User: How can a small binder cover a surface where exposed aromatic rings lie among acidic side chains? The target is a bacterial DUF4298 domain-containing protein, and the minibinder has 63 residues.

Target: MEQAERIRQMEQRLEKASAATMELSAALDKYLDVQEAIKMLSDYYGSEDWKKDFADDEAGLLPSDLKRGVLSEDGIWNLLSDCQELNVRLREAITKM

Starting binder: QSAATRRLNRRLLRKLARAVEAQRSGRRPISSARFASELAARFYDLFTGDNRRRFERLARQLQ

Folding the sequences together gives this model.
């Protein structure tokens, strides 16, 4: 009975740890896959092109059906800020392991 | 300067101010507040008058 309970607990720990490891690995793959896109968004935000596009949007010169969240005050800012915070968090997590 | 540009500048400076305050209260690392300052600095040519002075005050707090 004590042996079975020990094995049961260790199996649950194995299952939980294995699932969490696989999920993080998959999420990291997705995050790495978008790094080029993040760099391109970062280079665009606040650039001369971004400022021109923002001004044209204000002037009503862009197609009405164009999705333009990238021209909002918050869109790219929030993404880049979230990535910076995530990168710090990842670095700190490795240090604590 | 257009109303949209003034709104943009105010929101950018609000985001920077929040990052500076979070650093001062220990809720965020120094690198996070410096990152916010560098992001806002991309718009420096659009900050005029009081908004430019406000940016410069906030940036000094980060050194």
């Amino acid at each position: 009975m004590e042996q079975a309970e020990r094995i049961r607990q260790m199996e649950q720990r194995l299952e939980k740890a294995s699932a969490a490891t696989m999920e993080l690995s998959a999420a990291l793959d997705k995050y790495l896959d978008v790094q080029e896109a993040i760099k391109m968004l970062s280079d665009y935000y606040g650039s001369e092109d971004w400022k021109k596009d923002f001004a044209d949007d204000e002037a009503g010169l862009l197609p009405s059906d164009l999705k333009r969240g990238v021209l909002s005050e918050d869109g790219i800012w929030n993404l880049l800020s979230d990535c910076q915070e995530l990168n710090v968090r990842l670095r700190e997590a490795i240090t604590k392991m | 300067q257009s109303a949209a540009t003034r709104r943009l500048n105010r929101r950018l400076l609000r985001k920077l101010a929040r990052a500076v305050e979070a650093q001062r209260s220990g809720r965020r690392p120094i690198s996070s507040a410096r990152f916010a300052s560098e992001l806002a600095a991309r718009f420096y040519d659009l900050f005029t008058g009081d908004n430019r002075r406000r940016f410069e005050r906030l940036a000094r707090q980060l050194q």

Expert: It has to bury the rings while leaving polar groups with partners or water. Here the binder's first helix sets Leu8 against target Trp50 and Phe54, and pairs Arg11 and Lys15 with target Asp74. Its second helix runs across target Tyr45, Trp77 and Gln84. All structures and binding changes here come from a computational model, not from measurement.

User: Will histidine in place of Leu12 let the binder engage the target more strongly?

Expert: Yes, more strongly, by prediction. On the first helix, leucine rests against target Trp77. Histidine keeps that contact and adds a hydrogen bond to target Tyr45, which probably outweighs binder Ala36 easing away from Trp77. This becomes the working design.

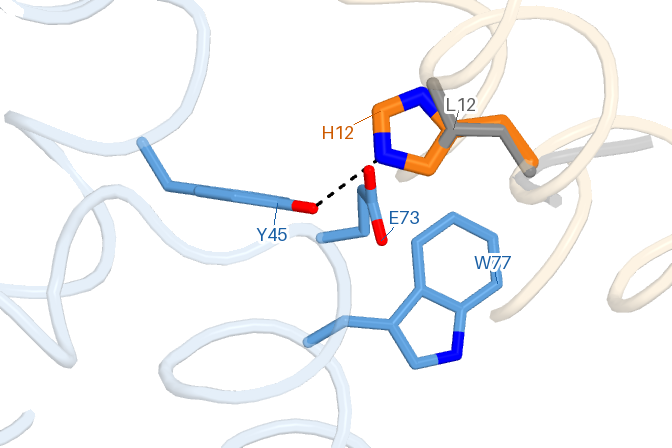
Histidine (orange) in place of Leu12 (gray), with target Tyr45, Glu73 and Trp77 in blue. Here and below, any dashes link polar atoms that lie close in one sampled model; only those that persist from model to model count as bonds in the text.

User: Would tyrosine in place of Leu8, lysine in place of Arg11 and phenylalanine in place of Ala36 make it bind any differently?

Expert: Yes, far more weakly in the model, which finds no reliable placement. In the working design, Leu8 fits against target Trp50, Phe54 and Glu73, Arg11 pairs with target Asp74, and Ala36 grazes target Trp77. The added rings may crowd the interface, but no single edit can be blamed. All are dropped.

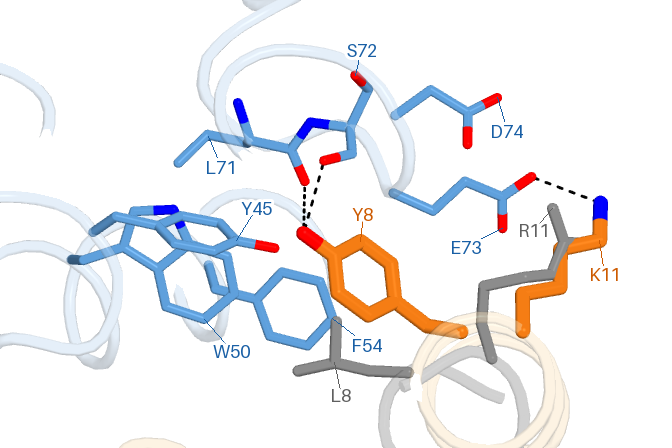
Tyrosine in place of Leu8 and lysine in place of Arg11, near target Trp50, Phe54, Glu73 and Asp74.

User: Describe binding with threonine in place of Ala36, serine in place of Leu39 and glutamate in place of Arg42.

Expert: It is predicted to be much weaker than the working design's, with no dependable complex. On the second helix, Leu39 covers target Trp77 and Leu80, while Arg42 hydrogen-bonds to target Ser42 and the Tyr45 backbone. Losing hydrophobic cover and bringing negative charge to an acidic target could both hurt.

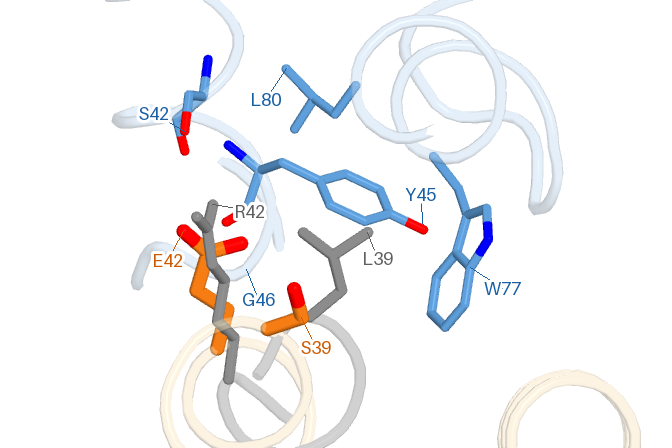
Glutamate in place of Arg42 and serine in place of Leu39, overlaid on the earlier pose beside target Ser42, Tyr45, Trp77 and Leu80.

User: How do tryptophan in place of Thr5, serine in place of Arg42 and tryptophan in place of Asp45 alter recognition?

Expert: Predicted recognition worsens sharply, and the binder's position becomes uncertain. Thr5 only brushes target Phe54, while Asp45 forms a salt bridge with target Lys51 despite the target's nearby Glu48. Removing that pairing and adding bulky rings may contribute, though the effects cannot be separated.

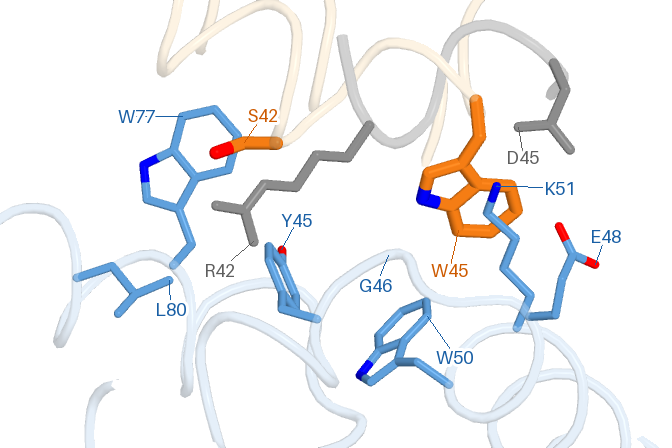
Serine in place of Arg42 and tryptophan in place of Asp45, overlaid on the earlier pose beside target Tyr45, Glu48 and Lys51.

User: Will phenylalanine in place of Ala40 strengthen engagement?

Expert: No, the model expects far weaker binding. Either side chain touches target Trp77, but with phenylalanine, binder His12 loses that ring, and binder Lys15 and Arg42 lose hydrogen bonds to target Asn78 and Ser42. Although binder Leu39 gains target Tyr45, the extra bulk seems to displace its neighbours.

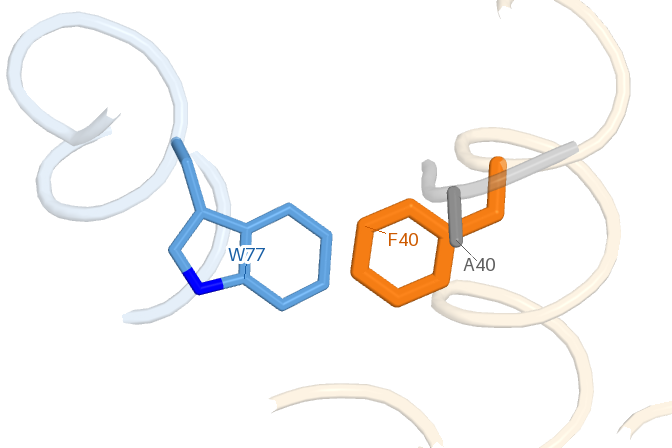
Phenylalanine in place of Ala40, beside target Trp77.

User: Would arginine in place of Leu46 change anything?

Expert: Yes, predicted binding weakens. This second-helix leucine has no persistent contact in the working design. Arginine forms a salt bridge with target Glu48 but also lies against target Lys51, and binder Ala4 loses a backbone hydrogen bond to target Glu58. Repulsion from the lysine may outweigh the new pairing.

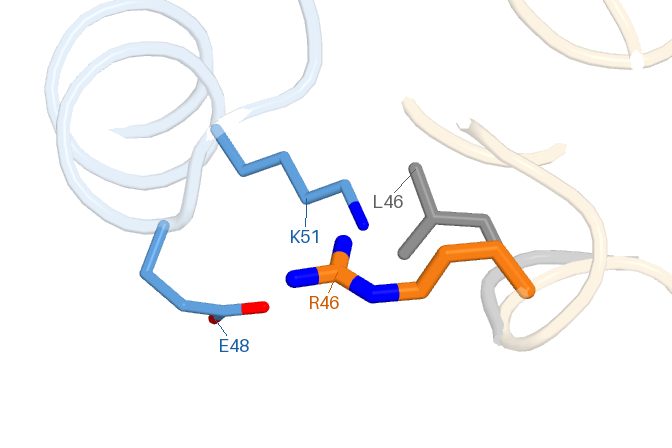
Arginine in place of Leu46, with target Glu48 and Lys51.

User: Describe how the design with methionine in place of Phe43 binds.

Expert: It is computed to bind far more weakly than the working design. Both side chains reach from the second helix to target Tyr45, Gly46 and Trp50, so the contacts don't explain it. Perhaps a flat, rigid ring fills this aromatic patch better than a flexible chain.

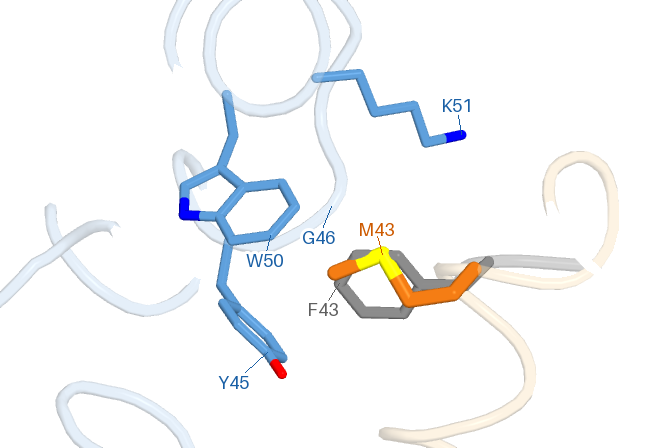
Methionine in place of Phe43, with target Tyr45, Gly46 and Trp50.

User: How does alanine in place of Arg42 alter recognition?

Expert: Predicted recognition is essentially unchanged. Hydrogen bonds to target Ser42 and Tyr45 disappear, the backbone bond to target Lys51 survives, and binder His12 gains one to the target's Glu73 backbone. The arginine side chain thus appears dispensable, and its loss alone is unlikely to explain the earlier setbacks. With nothing gained, the working design keeps Arg42.

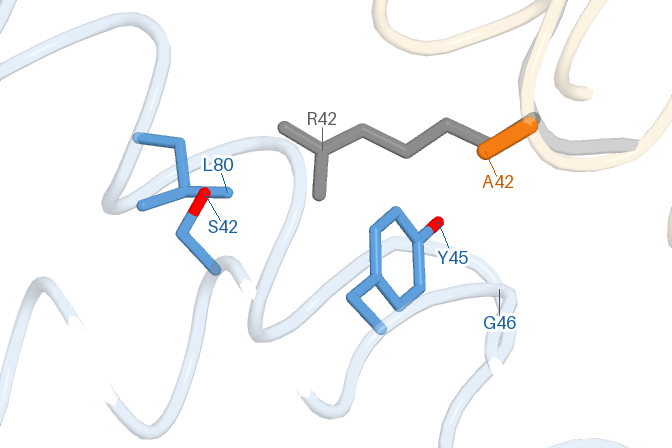
Alanine in place of Arg42, near target Ser42 and Tyr45.

User: Will serine in place of Ala4, tyrosine in place of Leu39 and isoleucine in place of Phe43 give a stronger hold?

Expert: No, a far weaker one is predicted, without a trustworthy arrangement. The original residues all supply packing: Ala4 against target Phe54 and Glu58, Leu39 against target Trp77 and Leu80, and Phe43 around target Trp50. Losing the Phe43 ring is a plausible cause, but it isn't isolated here.

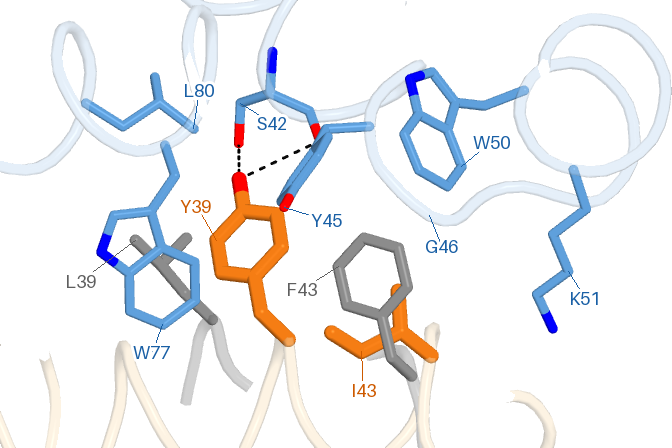
Tyrosine in place of Leu39 and isoleucine in place of Phe43, near target Tyr45, Trp50, Trp77 and Leu80.

User: Would phenylalanine in place of His12, alanine in place of Leu39 and tryptophan in place of Asp45 leave binding any different?

Expert: Yes, modelled binding is much weaker, and no clear docking emerges. Phenylalanine cannot reproduce histidine's hydrogen bond to target Tyr45, alanine offers target Trp77 less cover, and tryptophan cannot form a salt bridge with target Lys51. Any of these could matter.

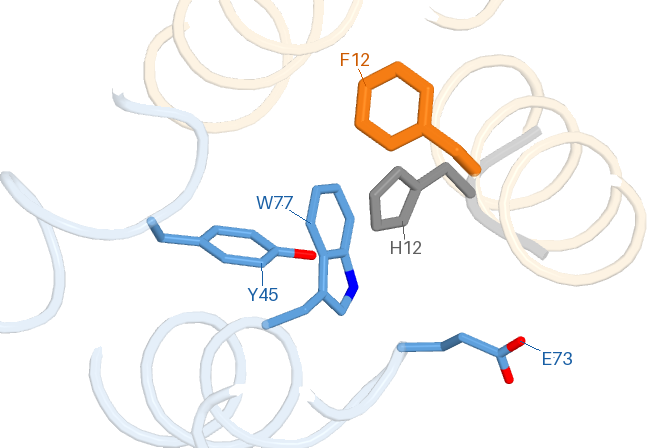
Phenylalanine in place of His12, with target Tyr45, Glu73 and Trp77.

User: Describe binding with arginine in place of Phe43.

Expert: It is expected to be far weaker than the working design's. Arginine still touches target Trp50 but gives up Tyr45 and Gly46, and neighbouring binder Arg42 loses hydrogen bonds to target Tyr45 and Lys51. Like methionine, it appears a poor substitute for the ring.

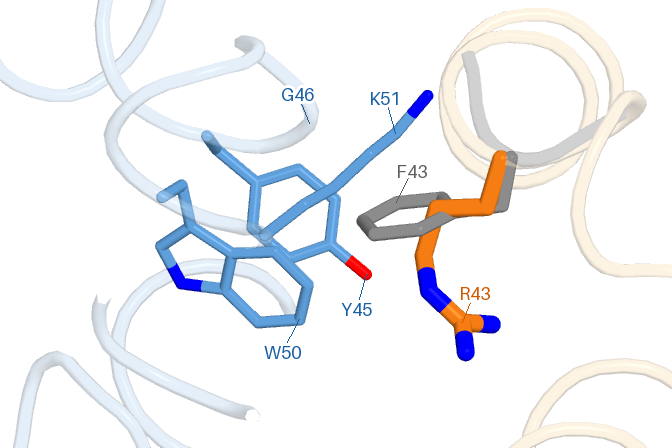
Arginine in place of Phe43, with target Tyr45, Gly46, Trp50 and Lys51.

User: How does leucine in place of Phe35 alter recognition?

Expert: Predicted recognition improves. On the second helix, phenylalanine spans target Leu80, Ser81 and Gln84, whereas leucine keeps just Gln84. Binder Arg11 and Leu39 also shed some packing, but hydrogen bonds appear from binder His12 to the target's Glu73 backbone and from the binder's Ser31 backbone to target Gln84. The smaller side chain may let the helices settle better. Leu35 joins His12 in the working design.

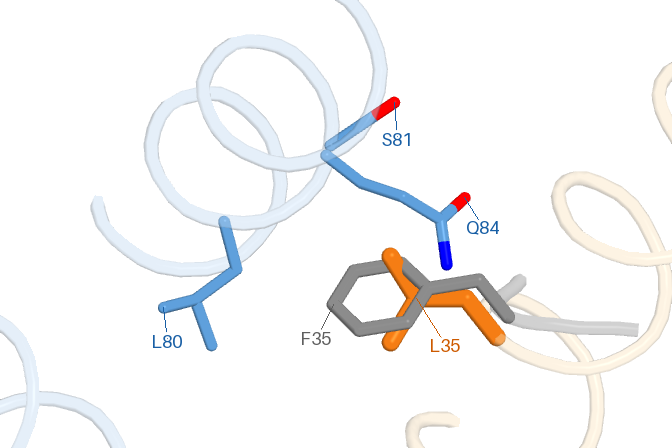
Leucine in place of Phe35, with target Leu80, Ser81 and Gln84.

User: Will alanine in place of Gln23, histidine in place of Ser31 and proline in place of Gly49 strengthen engagement?

Expert: Yes, the prediction is stronger binding. His31 keeps serine's backbone bond to target Gln84, lies against Gln84 and Val88, and hydrogen-bonds to target Glu85, as binder Ser32 now does too. Binder positions 23 and 49, in the first and third helices, make no lasting contact before or after. That suggests His31 matters, without proving it. All three edits carry forward.

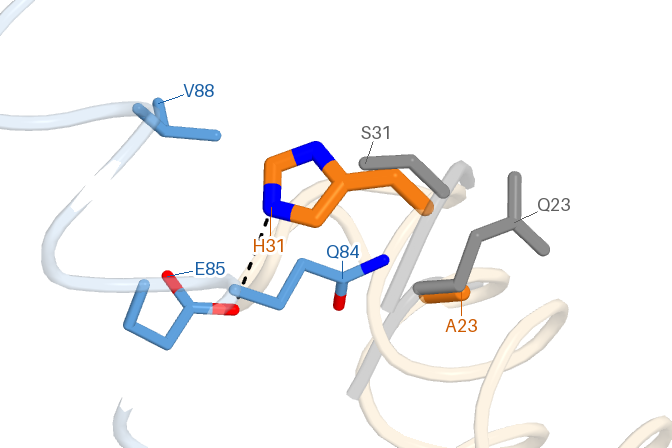
Histidine in place of Ser31 and alanine in place of Gln23, with target Gln84, Glu85 and Val88.

User: Would arginine in place of Lys15, isoleucine in place of Arg42 and phenylalanine in place of Leu46 change binding?

Expert: Yes, it is predicted to weaken greatly, with no convincing bound structure. Lys15 pairs with target Asp74, lies along Trp77 and hydrogen-bonds to Asn78, a fit that arginine's broader tip might spoil. But Arg42 and Leu46 both contact target Lys51, so the cause stays open. The working design stands.

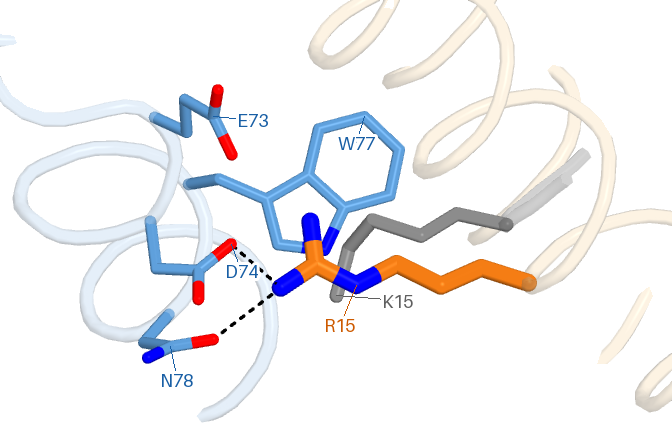
Arginine in place of Lys15, with target Asp74, Trp77 and Asn78.

User: Describe how the design with phenylalanine in place of Leu8 binds.

Expert: It binds more weakly than the working design in the model. The ring keeps leucine's partners and adds target Tyr45 and Ser72, and binder His12 gains packing too. However, binder Arg11 loses its salt bridge to target Asp74, Lys15 its packing there, and Ala4 its backbone bond to target Glu58. The added bulk may shift the first helix.

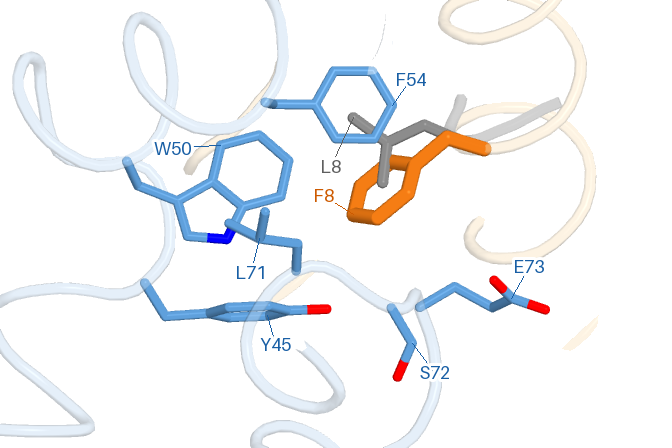
Phenylalanine in place of Leu8, with target Tyr45, Trp50, Phe54, Ser72 and Glu73.

User: How does serine in place of His31 alter recognition?

Expert: Predicted recognition worsens. Serine only skims target Gln84, giving up histidine's contacts with target Glu85 and Val88, and binder Ser32 loses its bond to Glu85. Because Ala23 and Pro49 remain, this reversal isolates a contribution from His31, which stays.

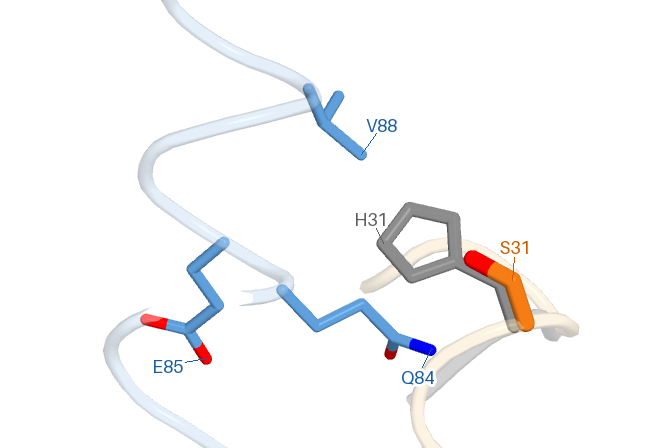
Serine in place of His31, with target Gln84, Glu85 and Val88.

User: Which design comes out best overall?

Expert: The one carrying His12, Ala23, His31, Leu35 and Pro49, which is predicted to bind far better than the starting binder.

Final binder: QSAATRRLNRRHLRKLARAVEAARSGRRPIHSARLASELAARFYDLFTPDNRRRFERLARQLQ

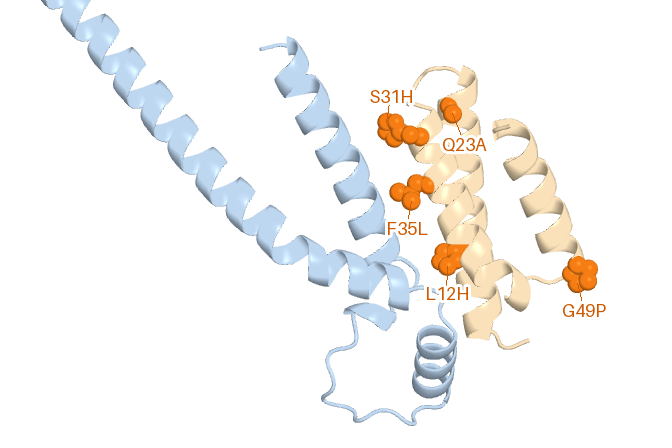
The final complex, with the target pale blue, the binder pale orange and the changed side chains as orange spheres.

User: What does this target want from a binder?

Expert: The predictions favor an aromatic ring at binder position 43, against target Tyr45, Gly46 and Trp50. They favor histidines that both pack and hydrogen-bond: His12 at target Trp77 and Tyr45, and His31 at target Gln84, Glu85 and Val88. Modest size suits binder positions 8, 35 and 40, where leucine, leucine and alanine each outperform phenylalanine.

The favored design also keeps hydrophobic Leu39 on target Trp77 and positive Arg11 and Lys15 beside target Asp74, though none of these is tested alone. Binder Arg42 can give way to alanine despite its hydrogen bonds. The predictions argue against crowding target Trp77, trading the binder's Phe43 ring for a flexible chain, or placing positive charge beside target Lys51.